Mutations in a nanobody against a Pseudonocardia alni DUF6194 protein

The target was the DUF6194 domain-containing protein of Pseudonocardia alni: MLTCRQGWATVVRSDVNDTASDLDRPGAFRLNIGLPTARYRELFPTDPGIDPTTRDVLFPHPVHAAHRWVAVVQPDTTWPRVRELLDDAYDFAVRKHDNAIRRVHRMS

The starting nanobody, numbered sequentially rather than by an antibody scheme, was: QVQLQESGGGLVQAGGSLRLSCAASGSFSFILAMGWYRQAPGKQRELVAAITFRGRTNYANSVKGRFTISRDNAANTVYLQMNSLKPEDTAVYYCNVLFVTSDDFVADYWGQGTQVTVSS

Modelled complex:
């Protein structure tokens, strides 16, 4: 099992280092999820133009969309979809970690 | 570090009831969701029920109307009331906690699993 430090999903809770989502409000947070390319393209075949301050809507990560990160502010009705994406991101991160270990083992 | 304390499984006749509980403790910023997944021999692990930080619940279609998930916010504890149990509900039930670490990463923890066996 991957440790929580594999970087497959993160939370931003304030505007201190990231002002894209207007998070200096009580209880506000943005959940960020790193997806495999195929899953990202299913969600966003083109740029949807969604305002990243919008709550409970999935959108491309304001900075890391090129690395196939997506985001959602305060997920609520989107939670079943968001949970699926979190599971996909975890599985993707596990495969990357396992592939890296196999490559190192072969080279040694 | 997070610890999970699971309880409530066992053997029951069809039509019976069981109540599972799962208590989370340890160092974390907050919990995004808690719930149960189940896995029968030779099958994929599947969602049974989850409850989010806002209290929104979701259920597998096969358990809707029979199972109820609830939580005690103060104790970081989630309960699954399983009524009208069927032999098809026989599985190992795993508590899952999805949480945010103190350094803002998302992580989850899985319980050791609790056997539920429903005899006909």
């Amino acid at each position: 099992m991957l440790t929580c430090r594999q970087g497959w999903a993160t939370v931003v809770r304030s505007d201190v280092n990231d002002t894209a989502s207007d998070l200096d409000r009580p209880g506000a947070f943005r959940l960020n999820i790193g997806l495999p390319t195929a899953r990202y393209r299913e969600l966003f075949p083109t740029d949807p133009g969604i305002d990243p301050t919008t709550r409970d809507v999935l959108f491309p990560h304001p900075v890391h969309a090129a690395h196939r990160w997506v985001a959602v502010v305060q997920p609520d009705t989107t939670w079943p979809r968001v949970r699926e994406l979190l599971d996909d991101a975890y599985d993707f991160a596990v495969r990357k970690h396992d592939n890296a270990i196999r490559r190192v083992h072969r080279m040694s | 570090q997070v610890q999970l304390q699971e309880s409530g499984g066992g053997l029951v006749q069809a039509g019976g009831s069981l109540r599972l509980s799962c208590a989370a403790s340890g160092s974390f910023s907050f919990i995004l969701a808690m719930g149960w997944y189940r896995q029968a021999p030779g099958k994929q692990r599947e969602l049974v029920a989850a409850i989010t930080f806002r209290g929104r619940t979701n259920y597998a279609n096969s358990v809707k109307g029979r199972f109820t998930i609830s939580r005690d916010n103060a104790a970081n504890t989630v309960y699954l009331q399983m009524n009208s149990l069927k032999p098809e509900d026989t599985a190992v039930y795993y508590c899952n906690v999805l949480f945010v670490t103190s350094d803002d990463f998302v992580a989850d923890y899985w319980g050791q699993g609790t056997q539920v066996t429903v005899s006909s």

All structures and effects described here were computed, and none was confirmed by experiment.

1. The A33S variant was predicted to bind the target more avidly than the starting design, and became the running best. Alanine and serine at this CDR1 position both lay against target Trp79, so the contacts did not explain the gain.

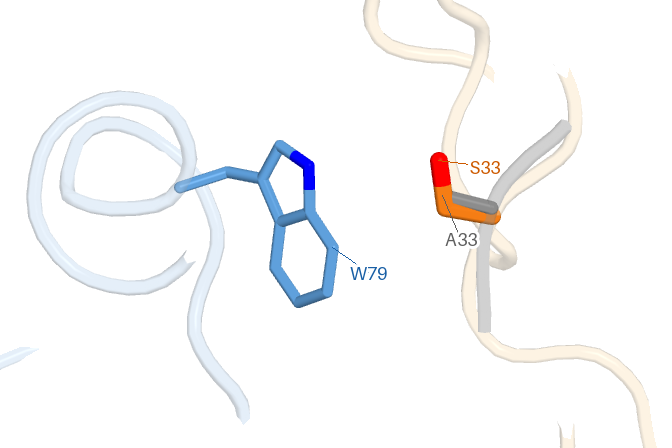
A33S beside target Trp79, with the old side chain gray, the new one orange and target residues blue, as in all close-ups. Throughout, dashed lines are the polar contacts of just the one model drawn; only those that persist from model to model count as bonds in the text.

2. Scoring placed R54Y about level with the running best in predicted binding, and it was not kept. In CDR2, Arg54 had touched target Asp76 but lay near the like-charged target Arg55. Tyrosine removed that pairing and hydrogen-bonded to target Gln74, a benefit perhaps offset by the lost salt bridge between binder Asp103 and target Arg5.

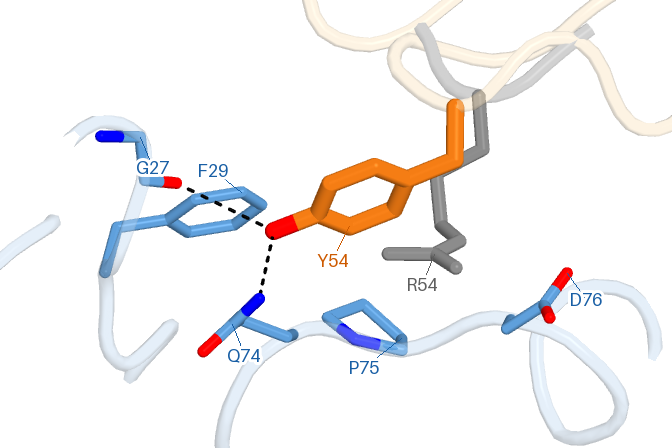
R54Y with target Phe29, Gln74 and Asp76.

3. The binder with R54N and D108P was expected to bind more avidly than the running best, and replaced it. Asn54 hydrogen-bonded to target Asp76. In CDR3, Asp108 had formed a salt bridge with target Arg83 but sat near target Asp87, whereas proline rested against target Trp8 and Tyr90. Binder Tyr37 also gained a hydrogen bond to Arg83. Relief of charge repulsion at either position may have helped.

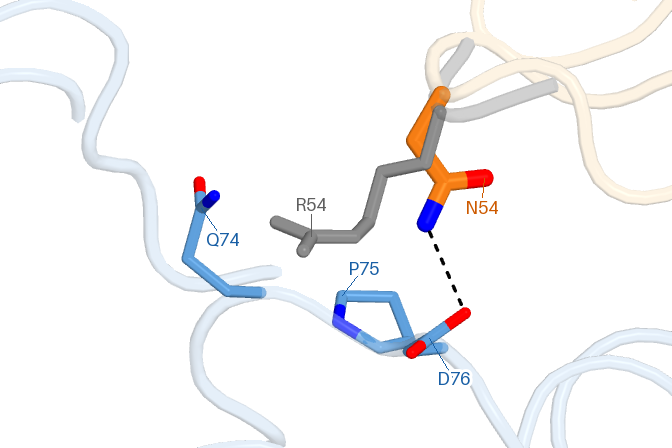
R54N with target Gln74, Pro75 and Asp76.

4. In terms of predicted binding, V106Y was a large step backward from the running best. Val106 in CDR3 had lain along target Trp8, Ala9 and Thr10. Tyrosine kept the backbone pairing with Ala9 and reached target Leu86, but lost the Thr10 contact and the hydrogen bond to Trp8. The ring was probably too bulky for this site along the target's strand.

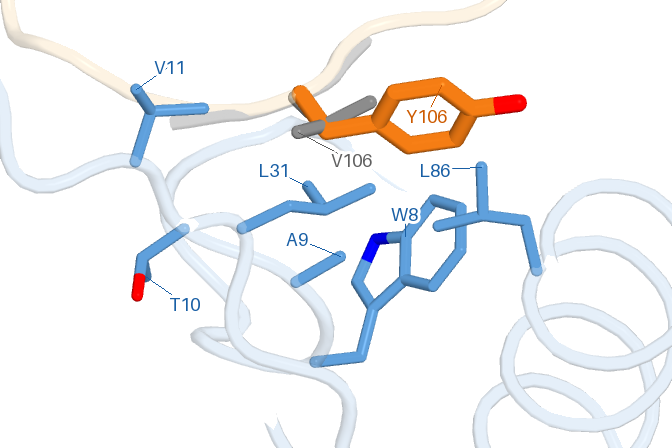
V106Y with target Trp8, Ala9, Thr10 and Leu86.

5. The F30P, S33A, N58L mutant was predicted to bind far less avidly than the running best. Phe30 in CDR1 had covered target Val11, Arg13 and Phe29, while proline only grazed Arg13. Ala33 sat loosely by target Trp79. Leu58 in CDR2 gained contact with target Pro80 and Arg83, which apparently could not compensate.

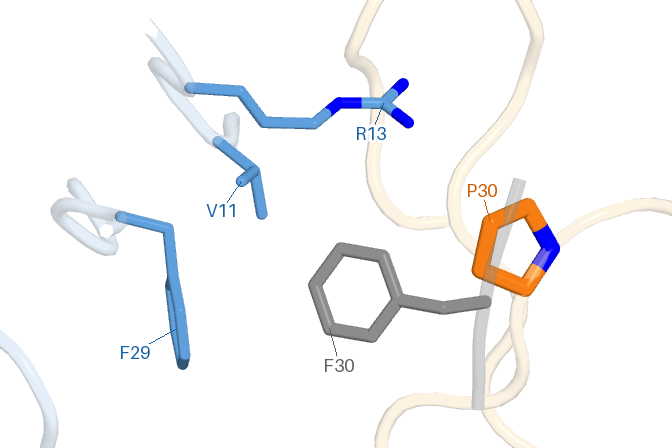
F30P with target Val11, Arg13 and Phe29.

6. The S33A, N54R variant was judged likely to bind far less avidly than the running best. The binder docked differently: residue 33 moved from target Trp79 to Tyr90, and residue 54 left target Asp76 for a salt bridge with Asp88. With both starting residues restored, this suggested that Pro108 alone could not maintain the binding mode.

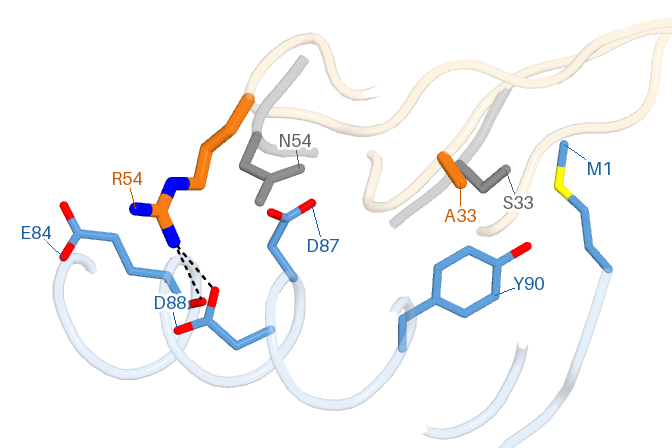
N54R and S33A near target Asp87, Asp88 and Tyr90, with the old binder laid onto the new pose.

7. Scoring put S29F with L32I far below the running best in predicted binding. In CDR1, Ser29 had hydrogen-bonded to target Arg13, which a phenylalanine side chain cannot do, and Leu32 had touched target Phe29. The mutant could not be placed reliably, leaving the cause uncertain.

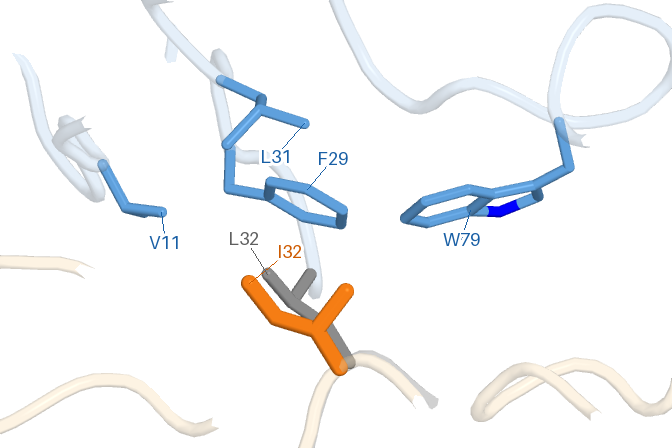
L32I with target Phe29, Leu31 and Trp79.

8. The binder with N54D and R56S was expected to bind less avidly than the running best. Asp54 hydrogen-bonded to target Gln74 instead of Asp76, and Ser56 lost the salt bridge that CDR2 Arg56 had made with Asp76. Removing a positive charge and adding a negative one probably suited this acidic spot poorly.

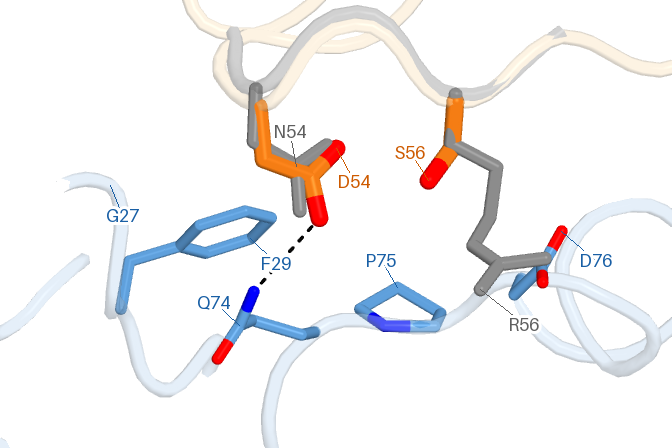
N54D and R56S near target Gln74, Pro75 and Asp76, with the old binder laid onto the new pose.

9. For predicted binding, L98R with D104E was a major setback relative to the running best. In CDR3, Leu98 had nestled against target Trp79 and Arg83; arginine exchanged that packing for a salt bridge with target Asp87. Glu104 preserved the backbone bond to target Val11, making the lost packing the likelier cause.

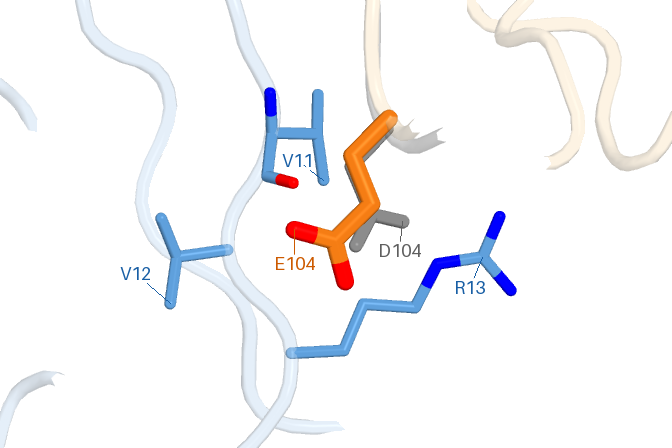
D104E with target Val11, Val12 and Arg13.

10. The L32E, L98W mutant was predicted to bind much less avidly than the running best, and no dependable complex emerged. The leucines had contacted target Phe29 and Trp79, respectively. A charge at the first nonpolar site or extra bulk at the second could have been responsible.

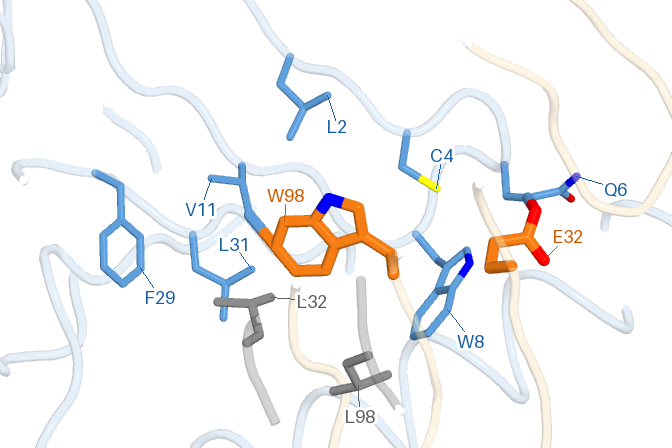
L98W and L32E with target Trp8, Val11, Phe29 and Leu31.

11. The V100F, T101V variant appeared likely to bind far less avidly than the running best. In CDR3, Phe100 extended valine's contact with target Val11 to Thr10 and Leu31, while residue 101 stayed against target Cys4. However, binder Ser29 and Asn54 lost their hydrogen bonds, suggesting that the larger ring displaced the other loops.

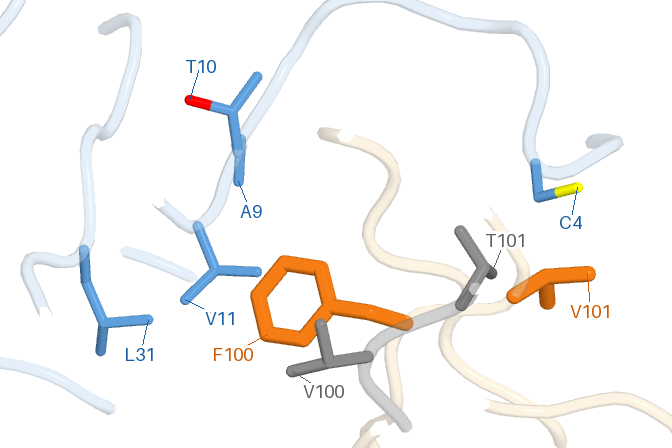
V100F and T101V with target Cys4, Thr10, Val11 and Leu31.

12. Scoring placed F53L with D104S below the running best in predicted binding. Phe53 in CDR2 had spanned target Phe29 and Pro75, but leucine reached only Phe29, and neighboring Asn54 lost its bond to target Asp76. Ser104 added a hydrogen bond to the backbone of target Val11, evidently not enough to compensate.

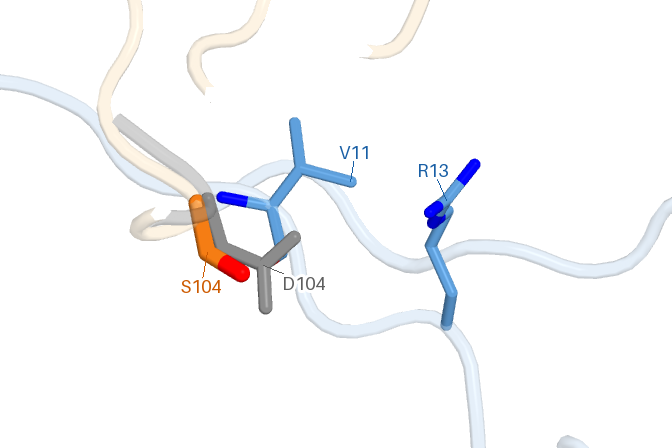
D104S with target Val11 and Arg13.

13. The binder with R56E, N58R and N96S was expected to bind more avidly than the running best, and all three mutations were carried forward. The pose shifted, and Arg58, where asparagine had made little contact, took over Arg56's salt bridge to target Asp76 and its contact with Thr77. Glu56 hydrogen-bonded to target Gln74, and Ser96 in CDR3 retained asparagine's bond to target Arg83. Binder Leu32, Leu47 and Phe53 gained packing, which may have outweighed the hydrogen bonds lost by Ser29 and Tyr37. No single mutation could be credited.

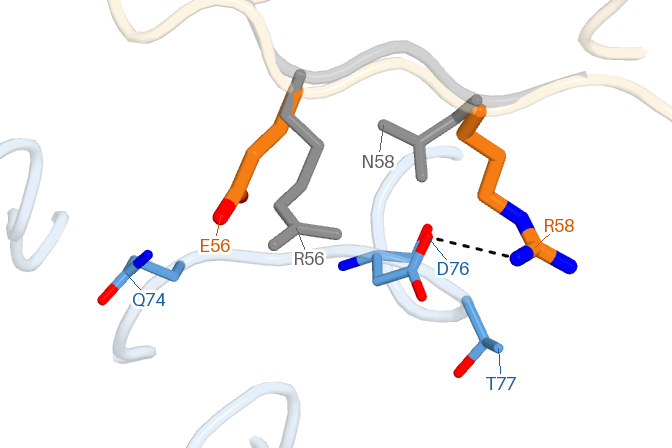
R56E and N58R near target Gln74, Asp76 and Thr77, with the old binder laid onto the new pose.

14. In predicted binding, N54F with D104N was a step backward from the running best. Asn54 had by now been hydrogen-bonded to the backbone of target Gly27; phenylalanine merely touched that residue, and binder Phe53 lost its packing. Asn104 kept the backbone bond to target Val11, which pointed to the CDR2 mutation as the more probable cause.

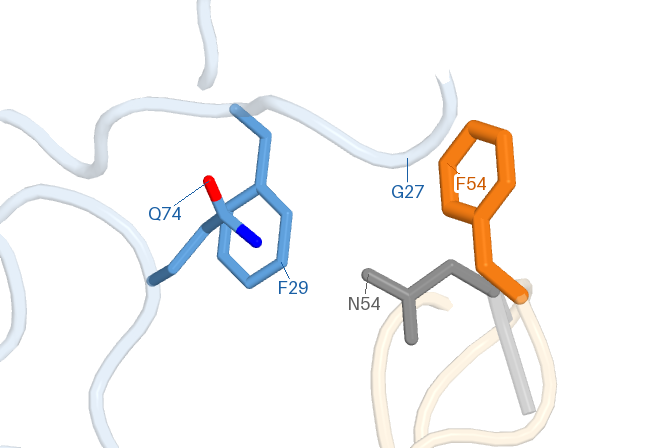
N54F with target Gly27, Phe29 and Gln74.

15. The L32I, D104Y, V106N mutant was predicted to bind far less avidly than the running best, and its placement was uncertain. Leu32 had contacted target Phe29 and Leu31, and Asp104 and Val106 had paired with the target's strand. Polar asparagine may have been a poor substitute for valine against target Val11 and Leu86.

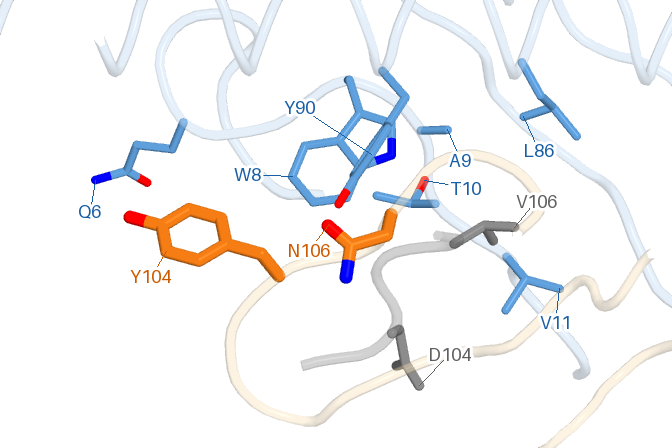
V106N and D104Y near target Ala9, Val11 and Leu86, with the variant laid onto the earlier design's pose.

16. The S96I, D104K variant was judged likely to bind much less avidly than the running best, again without a reliable structure. Isoleucine could not supply Ser96's hydrogen bond to target Arg83, and lysine reversed the charge beside target Val11. Either might have mattered.

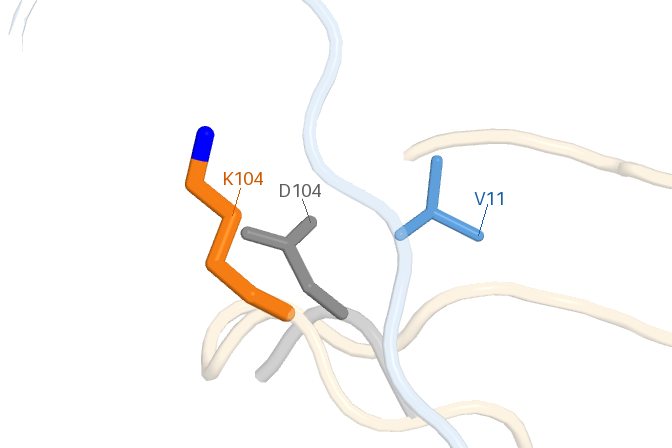
D104K with target Val11.

17. Scoring put R58Q, L98I and D103R together far below the running best in predicted binding. Gln58 lost the salt bridge to target Asp76, and Ile98 kept leucine's contact with target Arg83 but not with Trp79 or Leu86. CDR3 residue 103 hardly engaged the target in either form, so the other two mutations were the more plausible causes.

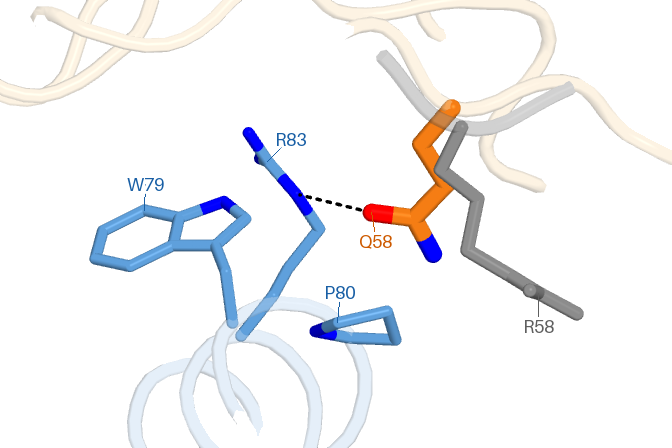
R58Q near target Trp79, Pro80 and Arg83, with the old binder laid onto the new pose.

The best design overall was mutant 13, which carried A33S, R54N, R56E, N58R, N96S and D108P. It had a confidently modelled interface and was predicted to bind far better than the starting nanobody. Its sequence was: QVQLQESGGGLVQAGGSLRLSCAASGSFSFILSMGWYRQAPGKQRELVAAITFNGETRYANSVKGRFTISRDNAANTVYLQMNSLKPEDTAVYYCSVLFVTSDDFVAPYWGQGTQVTVSS

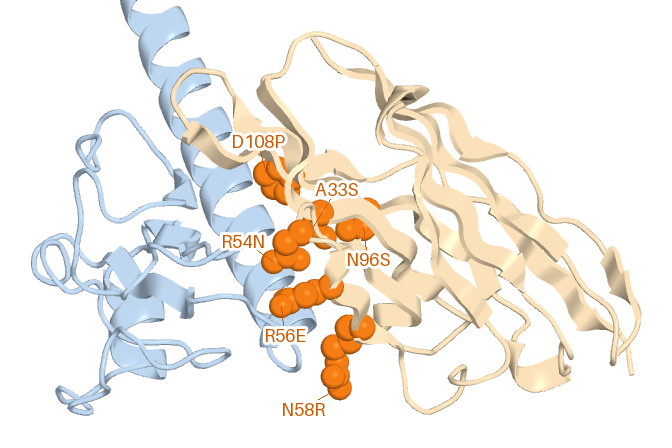
The final complex, with the target pale blue, the binder pale orange and side chains that differ from the start as orange spheres.

The predictions favored a CDR3 that paired through its backbone at positions 104 and 106 with target Val11 and Ala9, with compact valines at 100 and 106 and Phe105 lying against target Trp8 and Thr10. Along the target helix from Trp79 to Tyr90, they favored serine at binder position 33, leucine at 98, proline at 108 and a small hydrogen-bonding residue at 96 facing target Arg83, supported by framework Tyr37, Leu47 and Trp110. Around target Arg13, Phe29 and Leu31, they favored the nonpolar binder residues Phe30, Leu32 and Phe53. In CDR2, they favored asparagine at 54 and an arginine able to reach target Asp76, in the best design from position 58, with Glu56 bonded to target Gln74.

The predictions disfavored aromatic rings at binder positions 100 and 106, replacement of Leu32, Leu98 or Asp104, and loss of the salt bridge to target Asp76. Most of these preferences came from combined mutations and so remained tentative for individual positions. A new salt bridge or extra packing often failed to help when established contacts were lost elsewhere.